Scientist: Our target is a hemerythrin domain-containing protein, or possibly one domain of it, and the site is a mostly helical surface with an adjoining loop.

The target sequence is: MLNVTSLERQHHDIANIMEGIKDHLNKNVQIEDTFHIAMQINMLAGKLKIHLNTEDEHMYPLLLADGDKEIKEMAKLYMDEMGYINEEFAKYKNSFNTKSKIEKNVENFKAETKRIFEILENRVLKEETELYPAIKIKK

The starting minibinder, 63 residues long, is: MSRLRRRLNRARRRRAFERLEEAQERRDERGDDDPGGMSAEEQEAFMDFMAAVASEEYEEEDQ

How does it sit there?

Colleague: Binder helix 1 runs from target Phe35 and Met39 toward the loop at Asn97 and Thr98, while binder helix 2 covers target Met43 through Lys47. All structures and binding changes here are computed, not measured. The best design so far is our template.

Scientist: Would swapping the starting template for Q24I improve our hit?

Colleague: Yes, a predicted improvement, so it becomes the template. In helix 1, Gln24 hydrogen-bonds to target Asn42 and rests against Asn97 and Thr98. Isoleucine gives up the bond but keeps the packing, suggesting that a nonpolar side chain suits this spot.

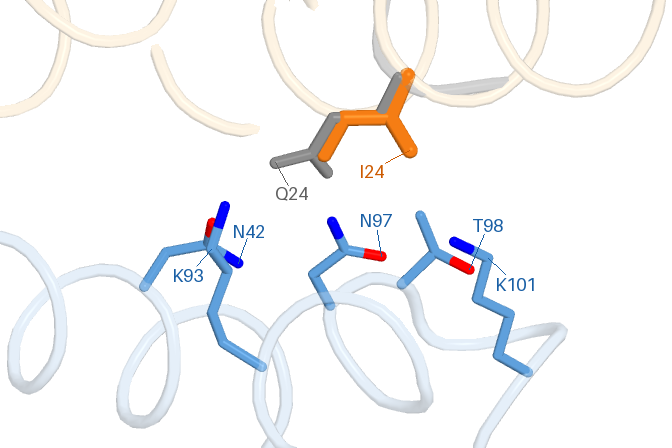
Q24I near target Asn42, Asn97 and Thr98, with the old side chain gray, the new one orange and target residues blue. These views use one predicted model apiece and draw its polar contacts as dashes; the discussion ignores those that don't recur across predictions.

Scientist: Does F17V/E21Q/E42K/F49H help or hurt?

Colleague: It hurts badly in the prediction, leaving no reliable pose. In the template, binder Phe17 lies against target Phe35, Ala38, Met39 and Asn42, and binder Phe49 against Met39, Asn42 and Met43. Smaller or more polar replacements may cover this greasy patch poorly, though no single mutation can be blamed.

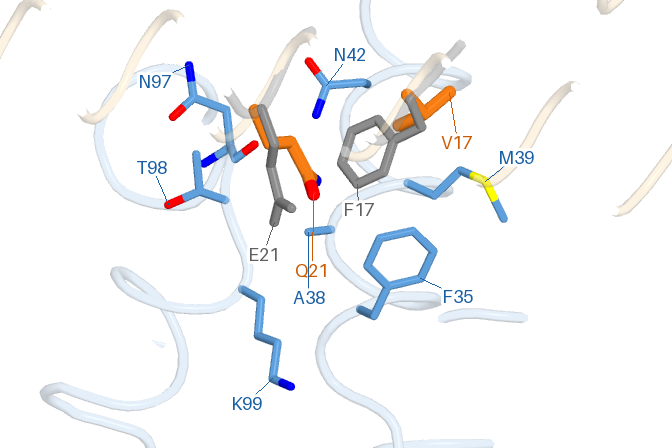
F17V and E21Q overlaid on the template's pose, near target Phe35, Met39 and Thr98.

Scientist: Is the binder worse after F17Y/D34S/E57F?

Colleague: Yes, it is predicted to bind far worse. Binder Tyr17 keeps phenylalanine's contacts, and loop position 34 stays clear of the target. Binder Phe57 leans on target Lys47 but cannot form glutamate's salt bridge, and binder Phe46 loses target Asn42. The missing charge pair or tyrosine's added hydroxyl could be responsible.

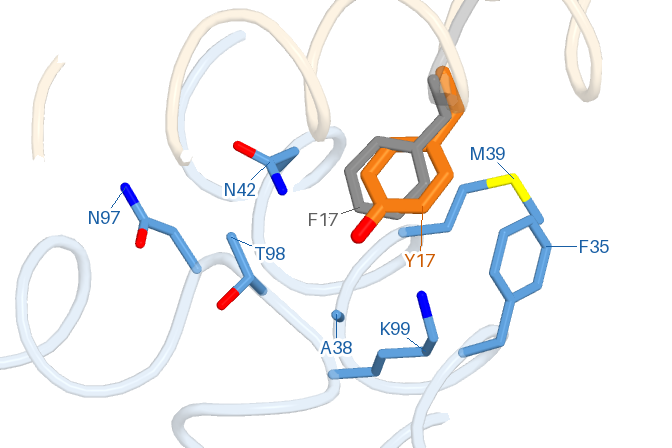
F17Y beside target Phe35, Ala38, Met39 and Asn42.

Scientist: Would R14E/R30A/D33T/G36M improve on the template?

Colleague: Yes, a computed improvement, and it is carried forward. Binder Arg14 touches only target Phe35, whereas glutamate also reaches Met39 and hydrogen-bonds to His36. In the binder's loop, Pro35 gains packing against target Ala90, Lys91 and Asn94, while Thr33 and Met36 graze that helix. Binder Ala30 makes no lasting contact. The broader footprint may explain the gain, but the mutations share the credit.

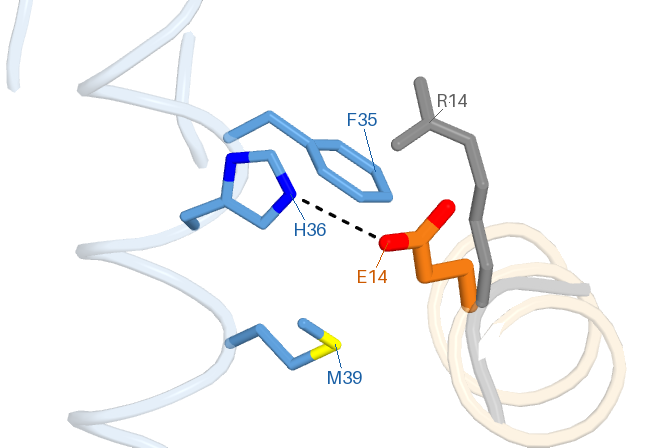
R14E beside target Phe35, His36 and Met39.

Scientist: Does E18Q/E21K/F46M/F49M help or hurt?

Colleague: It hurts severely in the model, and no convincing pose emerges. The template's Glu21 hydrogen-bonds to the backbone of target Lys99, and lysine reverses its charge. In helix 2, Phe46 and Phe49 cover the target from Met39 to Gly46. Flexible methionines may be poor substitutes for those flat rings.

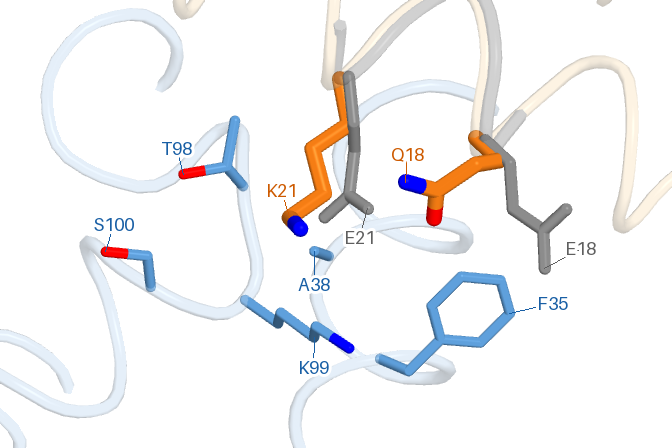
E21K and E18Q overlaid on the template's pose, near target Phe35, Thr98 and Lys99.

Scientist: Is binding worse with F17E/E21Y/F46Y/V53I?

Colleague: Yes, much worse by prediction, and the binder docks differently. Its position 17 leaves the nonpolar patch for a salt bridge with target Lys93, its position 21 moves to Ala45, Gly46 and Lys49, and its position 53 trades Met43 for Thr98. A charge plausibly fits the original patch poorly.

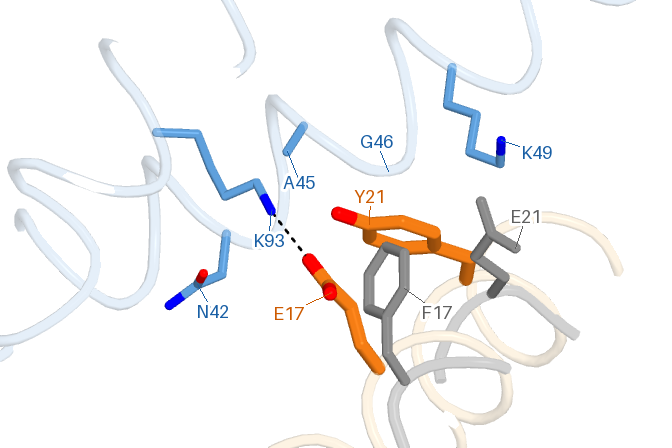
E21Y and F17E near target Ala45, Lys49 and Lys93, with the old binder overlaid on the new pose.

Scientist: Would switching to E14P/L20R/P35L/M36F improve our hit?

Colleague: No, a large predicted setback, without a dependable pose. Proline can disrupt helix 1 where Glu14 meets target Phe35, and arginine puts a charge where binder Leu20 rests on target Asn42. The binder's loop also loses its rigid Pro35. Any of these could matter.

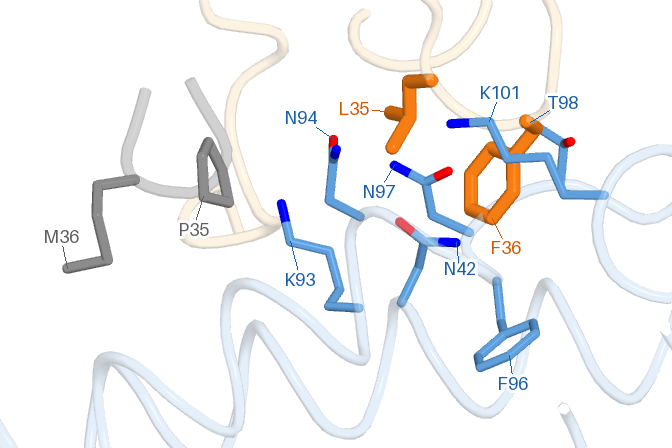
P35L and M36F overlaid on the template's pose, near target Lys93, Asn94 and Asn97.

Scientist: Does F17N/I24V/R27A help or hurt?

Colleague: The prediction is that it hurts greatly. Binder Asn17 retains only target Phe35, Val24 loses target Asn97, and Ala27 no longer brushes target Asn94. The pose shifts, and binder Arg13 and Glu14 leave target Met39. New hydrogen bonds from binder Glu21 to target Ser100 apparently cannot repay the lost packing.

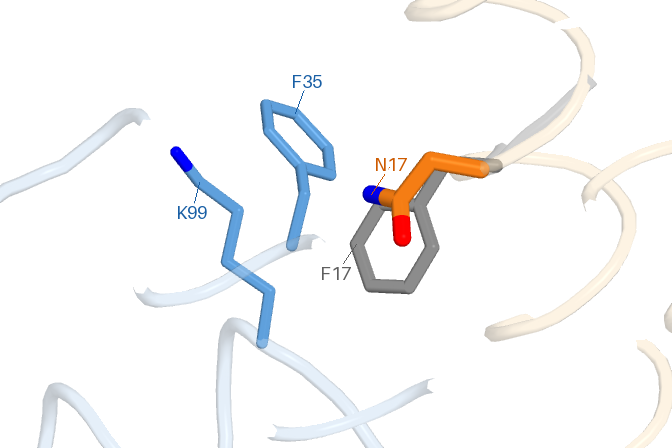
F17N near target Phe35 and Lys99, with the old binder overlaid on the new pose.

Scientist: Does R12K leave us with a worse binder?

Colleague: No, predicted binding is about the same, so the template stays. This helix 1 position keeps its positive charge, and neither side chain engages the target.

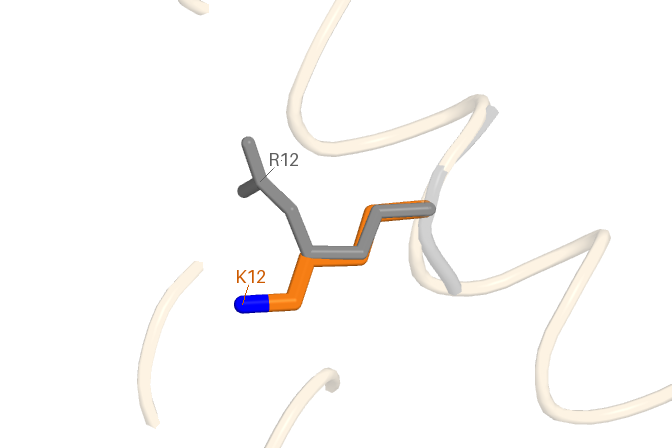
R12K, with no target residue close enough to show.

Scientist: Would G37V be an upgrade?

Colleague: No, it is a lateral change in the model. The binder's loop seems to tolerate a branched side chain here, where neither residue has a lasting target contact.

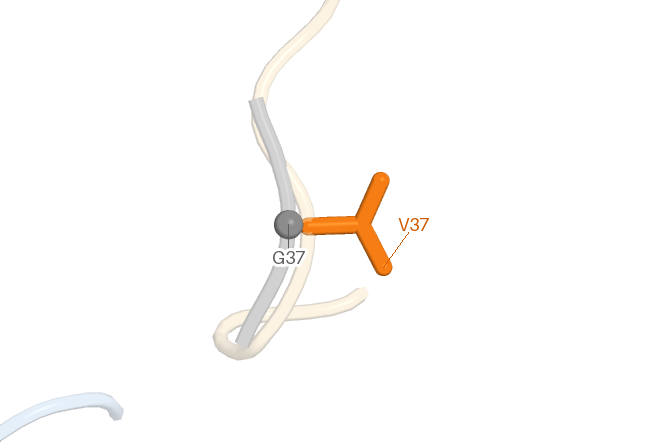
G37V, with no target residue in range.

Scientist: Does N9Y/A54L/Y58A help or hurt?

Colleague: It is predicted to help, and becomes the template. In helix 2, Leu54 just reaches target Lys47 and Ile50, which alanine does not. Binder positions 9 and 58 stay off the target, and binder Glu21 loses a contact with target Phe35. These small differences don't clearly explain the gain.

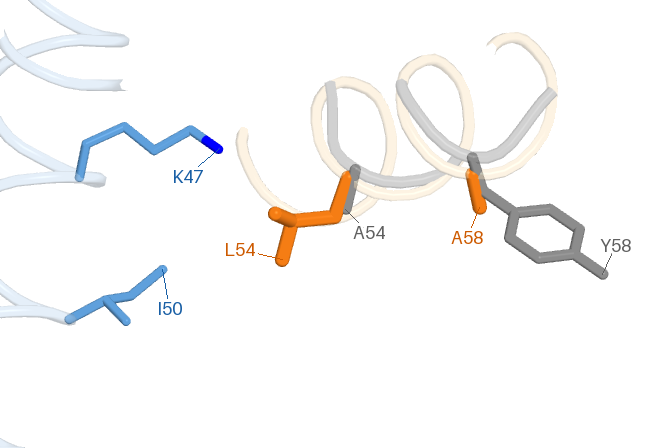
A54L and Y58A near target Lys47 and Ile50.

Scientist: Is the binder worse after D48R?

Colleague: No, it is expected to bind about the same, and we keep the template. The charge reverses, but at a helix 2 position with no stable target contact.

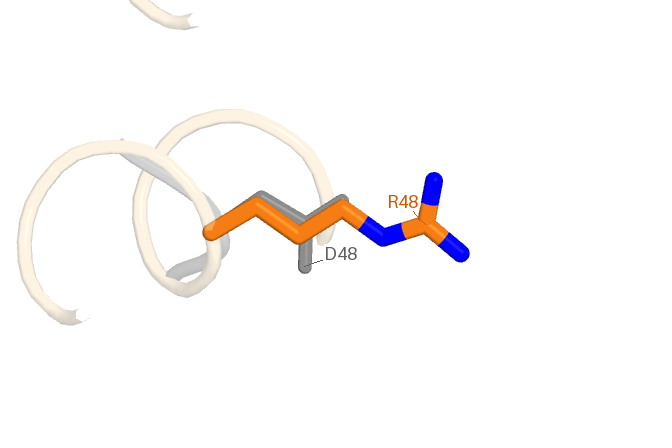
D48R, with no target residue near enough to draw.

Scientist: Would F17Q/E21N/L54F/E57D improve our hit?

Colleague: No, a major computed setback, with no trustworthy pose. The binder loses the Phe17 ring, while shorter side chains at 21 and 57 may struggle to reach target Lys99 and Lys47. Their separate effects are unknown.

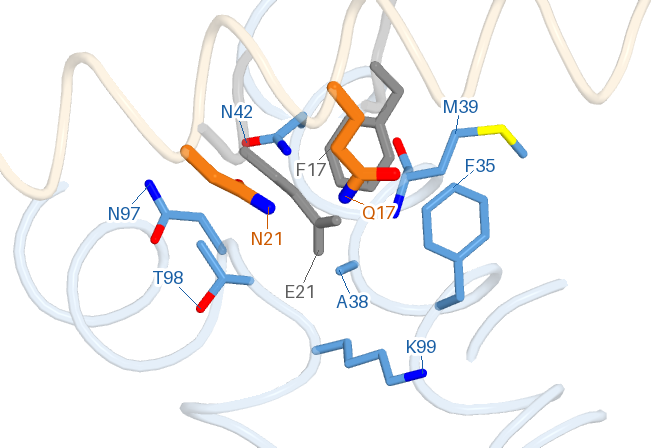
F17Q and E21N near target Phe35, Met39, Thr98 and Lys99.

Scientist: Does S39T help or hurt?

Colleague: Neither, by prediction, so the template stands. Threonine adds a methyl group at a binder loop position that stays clear of the target.

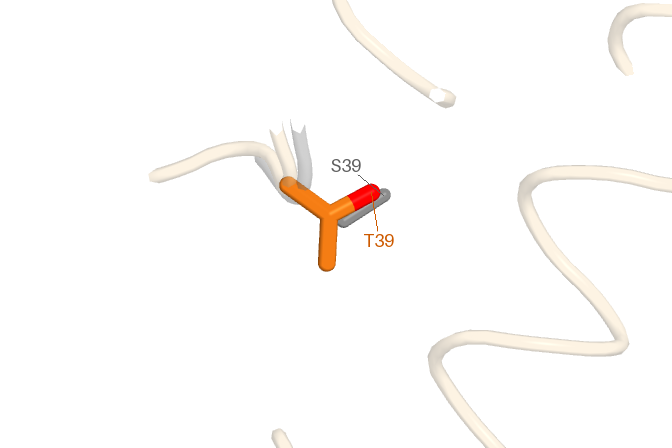
S39T, with no target residue close enough to appear.

Scientist: Is binding worse with E18R/A40P/E59A?

Colleague: No, modelled binding is about the same, and the template remains. Binder Arg18 touches target Phe35 as glutamate does, suggesting that a long side chain matters more there than its charge. Positions 40 and 59 in helix 2 stay off the target.

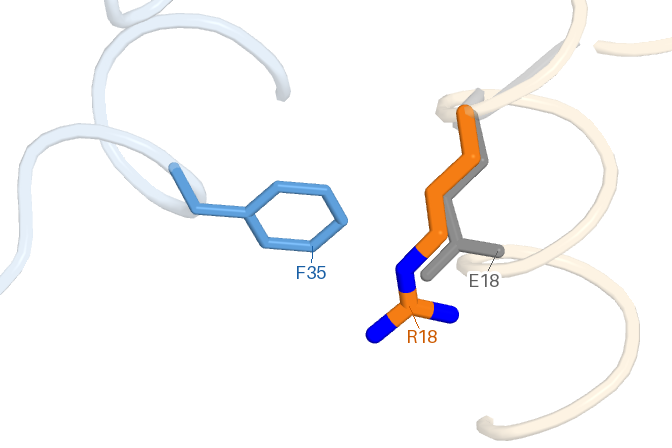
E18R beside target Phe35.

Scientist: Would trading the template for E18D/E21N/E42D improve our hit?

Colleague: No, a large predicted setback. Binder Asp18 and Asn21 keep their predecessors' contacts, and binder Glu25 gains target Thr98 and Ser100. However, binder Asp42 no longer grazes target Lys93 and Asn97, and binder Pro35 loses target Lys91 and Asn94. Looser loop packing may contribute, but the contacts hardly explain so large a drop.

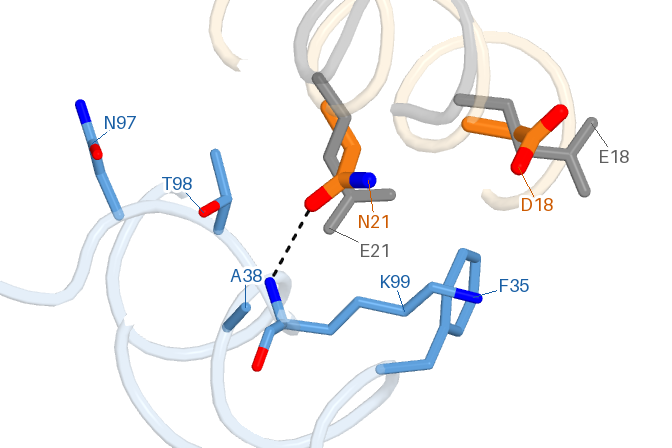
E21N and E18D near target Phe35, Thr98 and Lys99.

Scientist: Which design is best overall?

Colleague: The one carrying N9Y/R14E/Q24I/R30A/D33T/G36M/A54L/Y58A. It is predicted to bind far better than the start, with a confidently modelled interface, although Glu14's hydrogen bond to target His36 does not persist.

Its sequence is: MSRLRRRLYRARRERAFERLEEAIERRDEAGDTDPMGMSAEEQEAFMDFMAAVLSEEAEEEDQ

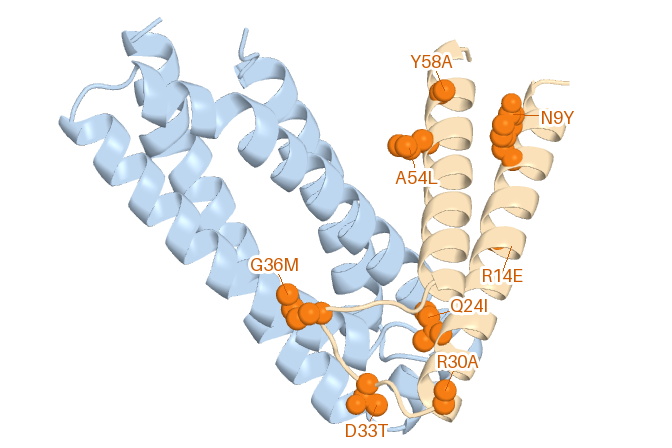
The final complex, with the target pale blue, the binder pale orange and side chains that differ from the start as orange spheres.

Scientist: What does this target want from a binder?

Colleague: The predictions favor phenylalanines at binder positions 17, 46 and 49, covering the target helix from Phe35 to Gly46, with nonpolar Leu20, Met50 and Val53 alongside. They favor isoleucine at 24 against target Asn97 and Thr98, the clearest single gain, and binder Pro35 against target Ala90, Lys91 and Asn94. Around the edge, the favored design has Glu14 on target Phe35 and Met39, Glu21 bonded to the Lys99 backbone, and Asp28 and Glu57 paired with target Lys101 and Lys47.

They argue against replacing those phenylalanines, Glu21 or Glu57, though these changes always come with other mutations. Single changes away from the interface make little predicted difference.